Reading an antibody interface on a DNA polymerase beta domain protein

How does an antibody hold a surface where greasy side chains lie among charges of both signs? Nonpolar groups gain from being covered, but a charged or polar group that is covered gives up water and needs a new partner. This is the problem posed by a largely helical site on the DNA polymerase beta domain protein region from Methanoplanus limicola.

The target sequence: MLNTAKKFSELIRLKFRDKIKDIIVFGSVARHEETEMSDIDILVITKISDFRLKHSIISEAFDMSIESGHYISVKVLDETEYQKKKYLSFFRNISADGIAV

The starting antibody Fv: VH: EVQLQESGPSLVKPSQTLSLTCSVTGDSITDDLWSWIRKFPGNKLEYMGYIYNESNRDYHPSLKSRISITRDTSKNQHYLQLSSVTTEDTATYYCANTEEGYWGEGTLVTVSA VL: DIVLTQSPATLSVTPGDSVSLSCRASQSVKPFVHWYQQKSHESPRLLIKYRRTRESGIPSRFSGSGSGTDFTLSINSVETEDFGMYFCQQRRKDPFTFGGGTKLEIK

Computed backbone of the complex, before any changes:
């Protein structure tokens, strides 16, 4: 599952290049607690505020979910949104346990 | 807590321009899908369009010739203008940020001679 | 435009029943379906984003599933506060469109 997340990261960085700031795996995969049925939880932080970019990233996650047989559950925030939300417990846990890819 | 409130006329004559204001409290209007949605009699919902920022707007194709959605970040407001209204524009109008799930209470606008 | 067809139009149930509400798209919308609840005299409330992601504060008895053209909102053990209108919305292609709604009412 981590290999699938790394493949997703490579695809996203190739397709969207300098618009991507960070891609972080979190949840059970990041804690090495995943089962065969676990989602692959991914946070994508973009450098720009662009709804079409967010939409495209979500579409790529869906397509790769179909190809890989593992559900990629992606959250997409621009850097401004992330800075506003990073103190919430959900995002603090990602900072603590997440794996940059 | 984020709150959205619509304001404007409840009655507009045909051929006039409908102008509505959405006032946002509890957060700043940042780049996001600041939207207008209307509900017709019979519970049909229509997504009218959004302003993401000054360079990124989109409107329902059937409304493009007569709709404008704008914002004023200093007043923390966004606006709907719908020109050349007819009785078919009678609906409850909602402002929303549909990505965050925030909706105003809605305002009924009747278009009648 | 992508047409969303919701069925049934009306669903009459007793509190405690489990139900499934259907939303079918005229073409694939991938995961880009949101679900809303609207009770009488209230504004719509976002329940589910992107076919299955439950919004914060939404009870776990609500779940979403499906993909492509066929989507389902499930309510496990309906409570009296759940009666009202339910709408799906597709957000894959402009214009974003809503289904016609399913009315969930007490039997």

All structures and effects on binding described here come from a prediction model, and none from a laboratory test. Antibody residues carry H: for the heavy chain or L: for the light, and are numbered sequentially along each chain, without a standard antibody scheme. Residues with no prefix belong to the target.

At the start, the light chain lies along the helix bearing H55, I58, S59, F62 and D63. The heavy chain meets the loop at S49 and D50 and reaches toward E81 and K84, while both chains touch F51. Each design is made from the best design so far and compared with it.

What happens when L:K30R exchanges one positive side chain for another in CDR-L1? The modelled interface deteriorates sharply. The lysine hydrogen bonds to S59, lies against F62 and forms a salt bridge with D63. With arginine, the model cannot place the antibody with confidence, so there are no new contacts to read. Positive charge alone is evidently insufficient, and perhaps the broad, flat guanidinium group fits poorly where a compact amine sits.

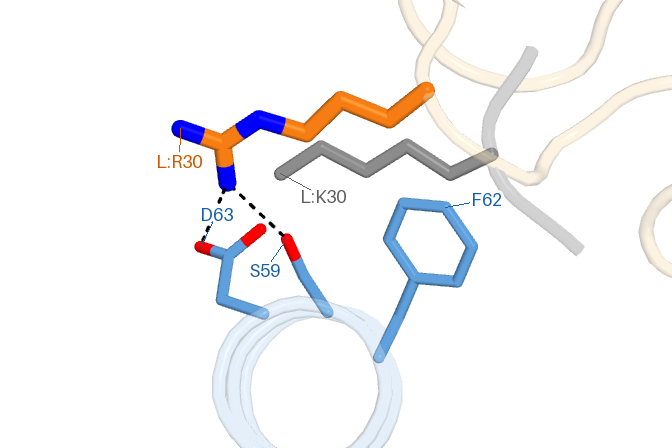
The L:K30R edit near S59, F62 and D63, with the old side chain in gray, the new one in orange and target residues in blue. Here and below, any dashes link polar atoms that lie close in one sampled model; some don't hold up in repeat predictions, and the text doesn't count them.

How does a tyrosine fare in CDR-L2, with L:R51Y? This design is predicted to bind more weakly. The arginine only grazes Y71, and the tyrosine only grazes F62. The larger changes lie elsewhere: L:K30 loses its bonds to S59 and D63, H:Y52 switches its hydrogen bond from S49 to K54, and H:D31 picks up S49. An edit at the margin seems to shift the whole pose, plausibly at the expense of the lysine's contacts.

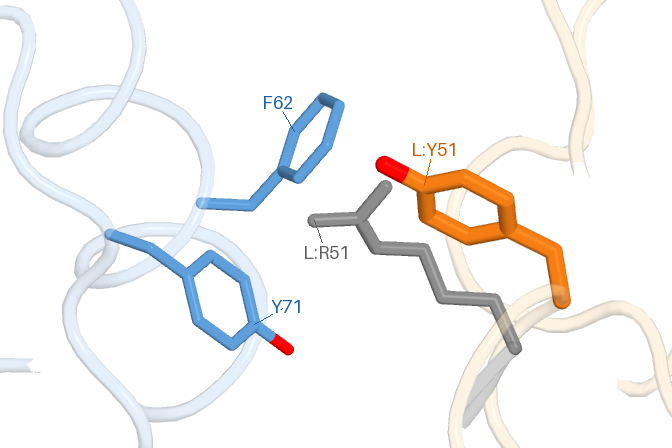
L:R51Y, shown with the target's F62 and Y71.

What does L:K30H do, putting a small ring in place of the lysine? Predicted affinity is lower. Histidine still rests on F62, but the hydrogen bond to S59 and the salt bridge to D63 are gone, as might be expected of a shorter, mostly neutral side chain. The heavy chain rearranges its hydrogen bonds around S49 and F51 and moves acidic groups away from E81, apparently without making up the loss.

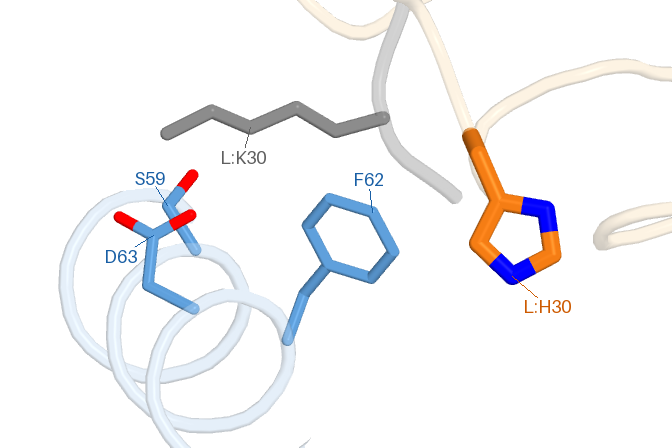
Position 30 of the light chain in the L:K30H design, beside S59, F62 and D63.

What comes of editing CDR-H2 and CDR-L3 together, as H:Y52D/L:R92H? The modelled interface improves, and this becomes the best design so far, with both edits carried forward. The tyrosine covers S49, D50 and F51 and hydrogen bonds to S49 and the D50 backbone, whereas the aspartate makes no lasting contact. L:H92 keeps the backbone hydrogen bond to H55 that the arginine makes.

The gain may therefore be indirect. H:E99 now forms a salt bridge with K54, and H:D32 and H:E100 no longer sit near the like charge of E81. Since neither edit is tried alone, neither can take the credit.

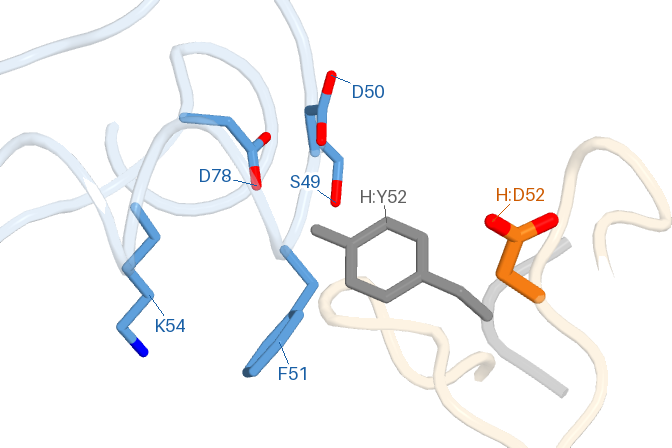
The H:Y52D edit, with S49, D50, F51, K54 and D78 of the target.

And the light chain pair L:P31Y/L:R91K, in CDR-L1 and CDR-L3? Predicted affinity is essentially unchanged, and the pair is not kept. Where proline touches only F62, tyrosine spreads over I58, A61, F62 and Y71 and hydrogen bonds to S65 and the I72 backbone. At position 91, a backbone hydrogen bond to H55 gives way to lysine packing on F51, and elsewhere H:E100 returns to the vicinity of E81. Gains and losses may cancel, but the contacts do not settle this. A larger footprint need not mean a better design.

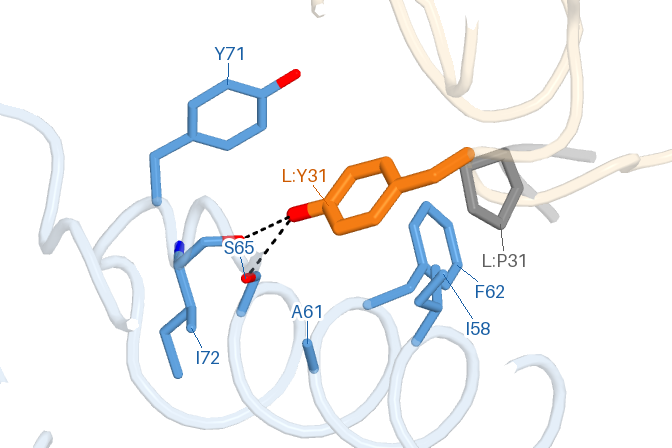
L:P31Y among the target residues I58, A61, F62, S65, Y71 and I72.

What if L:K30E reverses the charge in CDR-L1? The edit is predicted to destabilize the complex severely. Glutamate retains the contact with F62 but bonds to neither S59 nor D63, and the framework residue L:S67 slips off F62. An acid now occupies the place of D63's positive partner, so repulsion probably adds to the cost of the missing bonds.

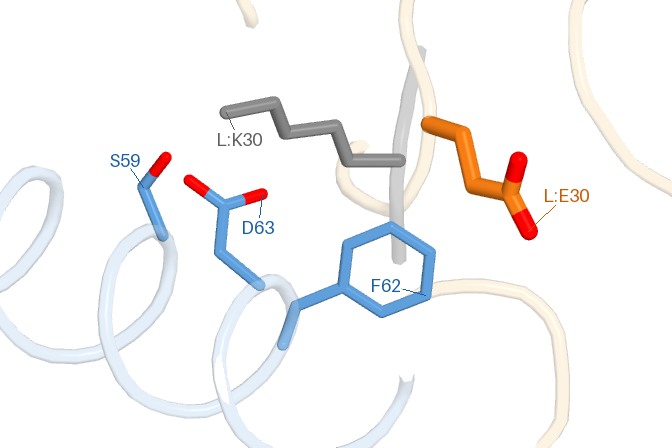
The L:K30E edit, drawn with S59, F62 and D63.

Two residues along, what is the effect of L:F32Q? Predicted affinity is far lower. The phenylalanine lies against H55, I58 and S59, and with glutamine no reliable pose emerges. A rigid aromatic ring can cover a helix face, including the nonpolar I58, without needing hydrogen bond partners. A flexible amide presumably cannot replace that surface.

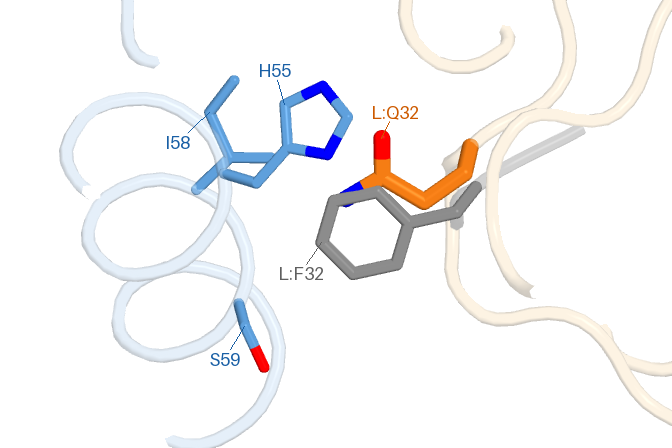
L:F32Q next to H55, I58 and S59 on the target helix.

How does the complex respond to H:D31R, a charge reversal in CDR-H1? It is predicted to bind more tightly, and the edit joins the best design so far. The aspartate pairs with K54 in the current model. Arginine gives that up, packs against S49 and forms salt bridges with D78 and E81, although it also approaches the positive K84.

Nearby, H:D32 gains a backbone hydrogen bond to S49 and H:N53 bonds to the S49 backbone. Against this, H:E54 comes close to the acidic D50 and L:R91 loses its bond to H55. The likely benefit is that a long, positive side chain reaches the target's acidic patch while H:E99 still serves K54.

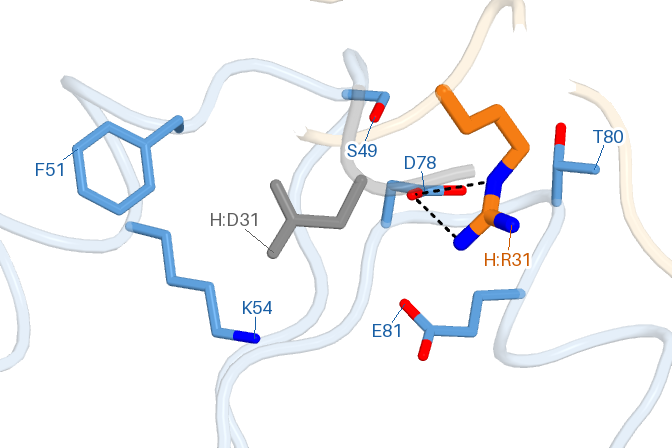
H:D31R with the surrounding S49, F51, K54, D78, T80 and E81.

What follows when H:N53E lengthens a CDR-H2 side chain and gives it a charge? The edit is predicted to stabilize the complex, and it too is carried forward. Asparagine offers only its hydrogen bond to the S49 backbone. Glutamate lies along S49, D50 and F51, hydrogen bonding to S49 and to the backbones of D50 and F51, and so takes over much of the ground once held by H:Y52.

An acid beside D50 may look unpromising, but backbone NH groups make good partners for a carboxylate, and that probably matters here. H:E54 also leaves D50 and H:E100 leaves E81, though H:D27 moves near E81.

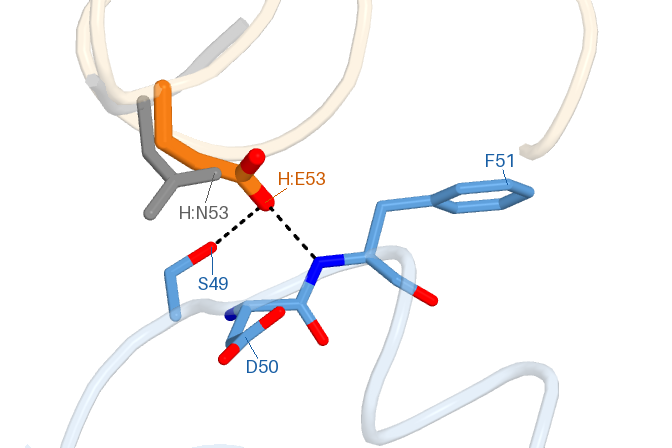
The H:N53E edit at the target's S49, D50 and F51.

What about H:D32N/L:R91D, which removes an acid from CDR-H1 and adds one to CDR-L3? The modelled interface holds about level, so the best design so far stands. Asparagine preserves the backbone hydrogen bond to S49. L:D91 packs against F51 and H55, which the arginine by now only brushes, and H:E99 adds packing on F51 and K54. However, L:H92 loses its hydrogen bonds to H55, so the new packing may just offset lost polar contacts.

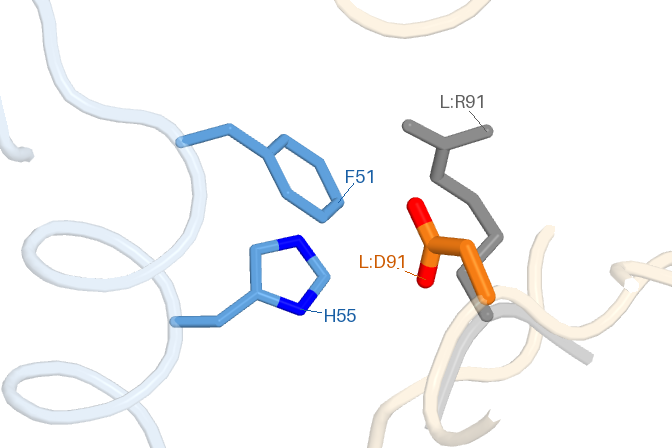
L:R91D, shown beside F51 and H55.

How does a branched, nonpolar residue do at that heavy chain position, with H:D32V? The design is predicted to bind more weakly. Valine hardly reaches S49, and the backbone hydrogen bond passes to H:R31. H:E53 also loses its bond to the D50 backbone. A side chain that branches close to the main chain restricts its shape, so valine may disturb how CDR-H1 and its neighbour meet the target loop.

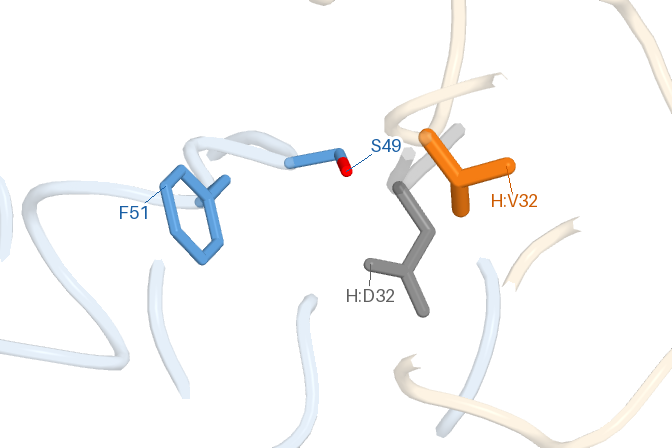
The H:D32V edit, with S49 and F51 of the target.

What happens with H:E53I/L:K30Y, one more hydrophobic residue in each chain? The modelled interface deteriorates drastically, and the model finds no trustworthy arrangement. Isoleucine has no group to reproduce the glutamate's hydrogen bonds with S49, D50 and F51, and tyrosine has no charge to offer D63. Either edit could be responsible, and the other substitutions at L:K30 suggest that losing the lysine might be enough.

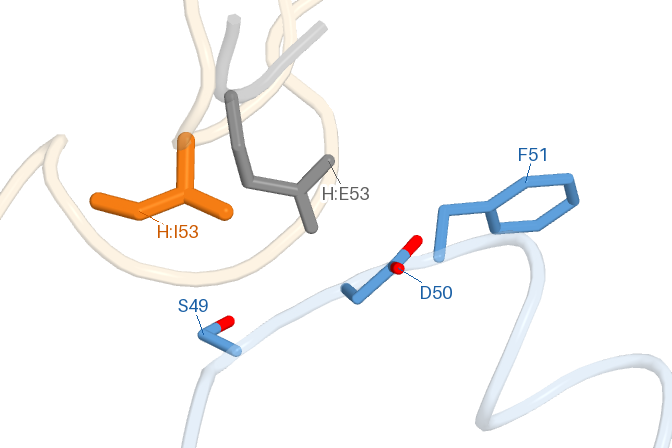
H:E53I alongside S49, D50 and F51.

What does L:T53E do in CDR-L2? Predicted affinity stays about the same, and the edit is left behind. Threonine has no persistent contact, while glutamate hydrogen bonds to Y71 and S73 and forms a salt bridge with K75. Meanwhile H:E100 replaces H:D27 near E81. The new bonds may gain little over the water they displace at the rim of the site, though the contacts alone do not explain the result.

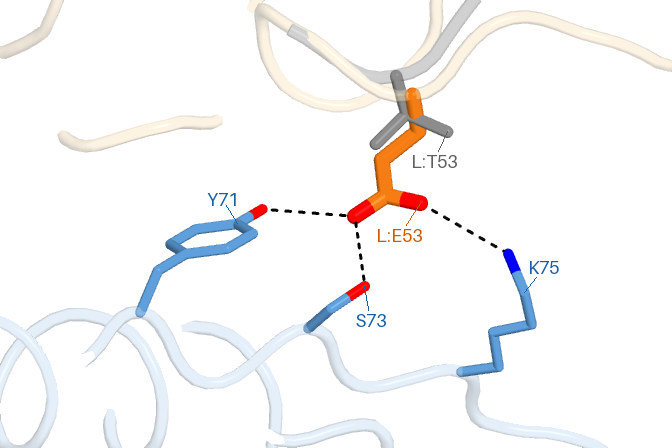
L:T53E with the target's Y71, S73 and K75.

What does H:D32N do by itself? There is no appreciable change in predicted binding, and the aspartate stays. Both residues make the same backbone hydrogen bond to S49. Taken with the valine result, this suggests that the position cares more about a small polar side chain of this shape than about charge. It also implies that L:R91D has little net effect in the earlier pair.

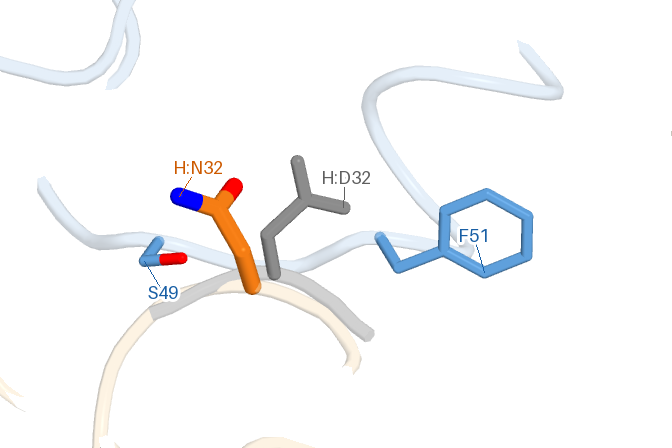
H:D32N, drawn near S49 and F51.

And if H:E53S puts a short hydroxyl side chain in CDR-H2? Predicted affinity drops. Serine hydrogen bonds only to the S49 backbone, much as the original asparagine does, and forfeits the glutamate's packing and its bonds to the D50 and F51 backbones. Polarity alone seems inadequate, and both reach and the carboxylate probably count. H:D27 moves away from E81, but it does so in several designs that bring no gain.

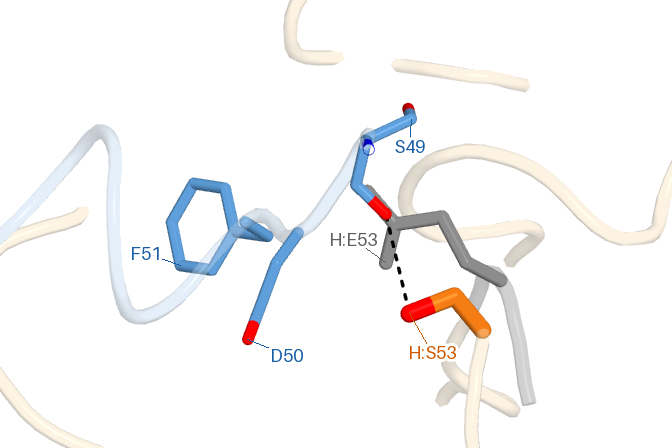
The H:E53S edit beside S49, D50 and F51.

What is the effect of L:V33L, a slightly larger aliphatic residue in CDR-L1? The predicted stability of the complex is much the same, and the edit is not adopted. Neither valine nor leucine has a steady hold on the target. Elsewhere H:E100 loses a salt bridge with K54 and H:D27 leaves E81, with no evident net consequence.

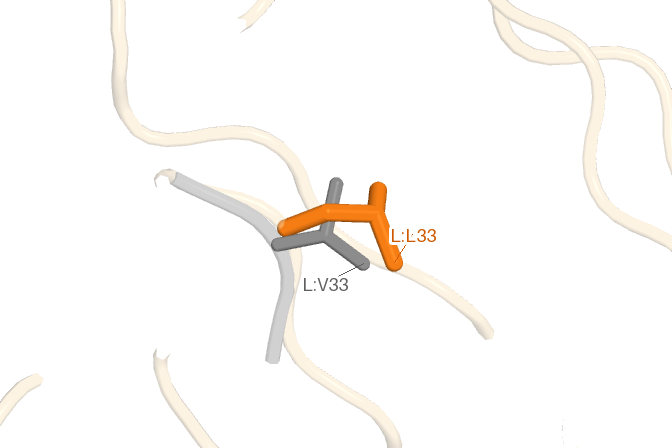
L:V33L, with no target residue near enough to be drawn.

The best design overall is the one reached with H:N53E, and it carries H:D31R/H:Y52D/H:N53E/L:R92H. Its modelled interface is confident, and it is predicted to bind far more tightly than the starting antibody.

Its sequence: VH: EVQLQESGPSLVKPSQTLSLTCSVTGDSITRDLWSWIRKFPGNKLEYMGYIDEESNRDYHPSLKSRISITRDTSKNQHYLQLSSVTTEDTATYYCANTEEGYWGEGTLVTVSA VL: DIVLTQSPATLSVTPGDSVSLSCRASQSVKPFVHWYQQKSHESPRLLIKYRRTRESGIPSRFSGSGSGTDFTLSINSVETEDFGMYFCQQRHKDPFTFGGGTKLEIK

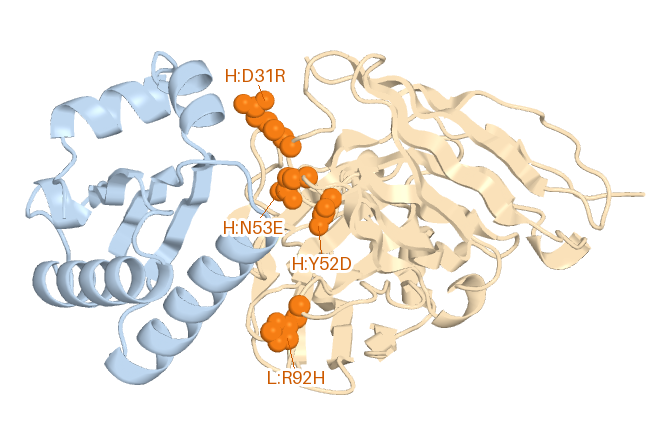
The whole final complex, with the target in pale blue, the antibody in pale orange and the side chains that differ from the start as orange spheres.

So what does this target want from a binder? Along the helix, the predictions favor lysine at L:30 to serve S59, F62 and D63 together, and phenylalanine at L:32 to cover H55, I58 and S59. At the S49 to F51 stretch they favor glutamate at H:53, long enough to bond with the backbone, and aspartate or asparagine at H:32. Arginine at H:31 suits the acidic patch and pairs with D78 in the final model.

Around these, H:L33 and L:F96 cover F51, H:E99 and H:E100 meet K54, and L:H92 bonds to H55. L:R52 pairs with the target's D39, and L:D94 with the target's R52. None of these supporting positions is edited on its own, so their individual worth is uncertain.

The predictions argue against replacing L:K30, even with arginine, and against glutamine at L:32, tyrosine at L:51, valine at H:32 or a short polar residue at H:53. Extra contacts at the rim bring no clear predicted gain. What the models favor is a side chain whose length, shape and charge all match the target groups in front of it.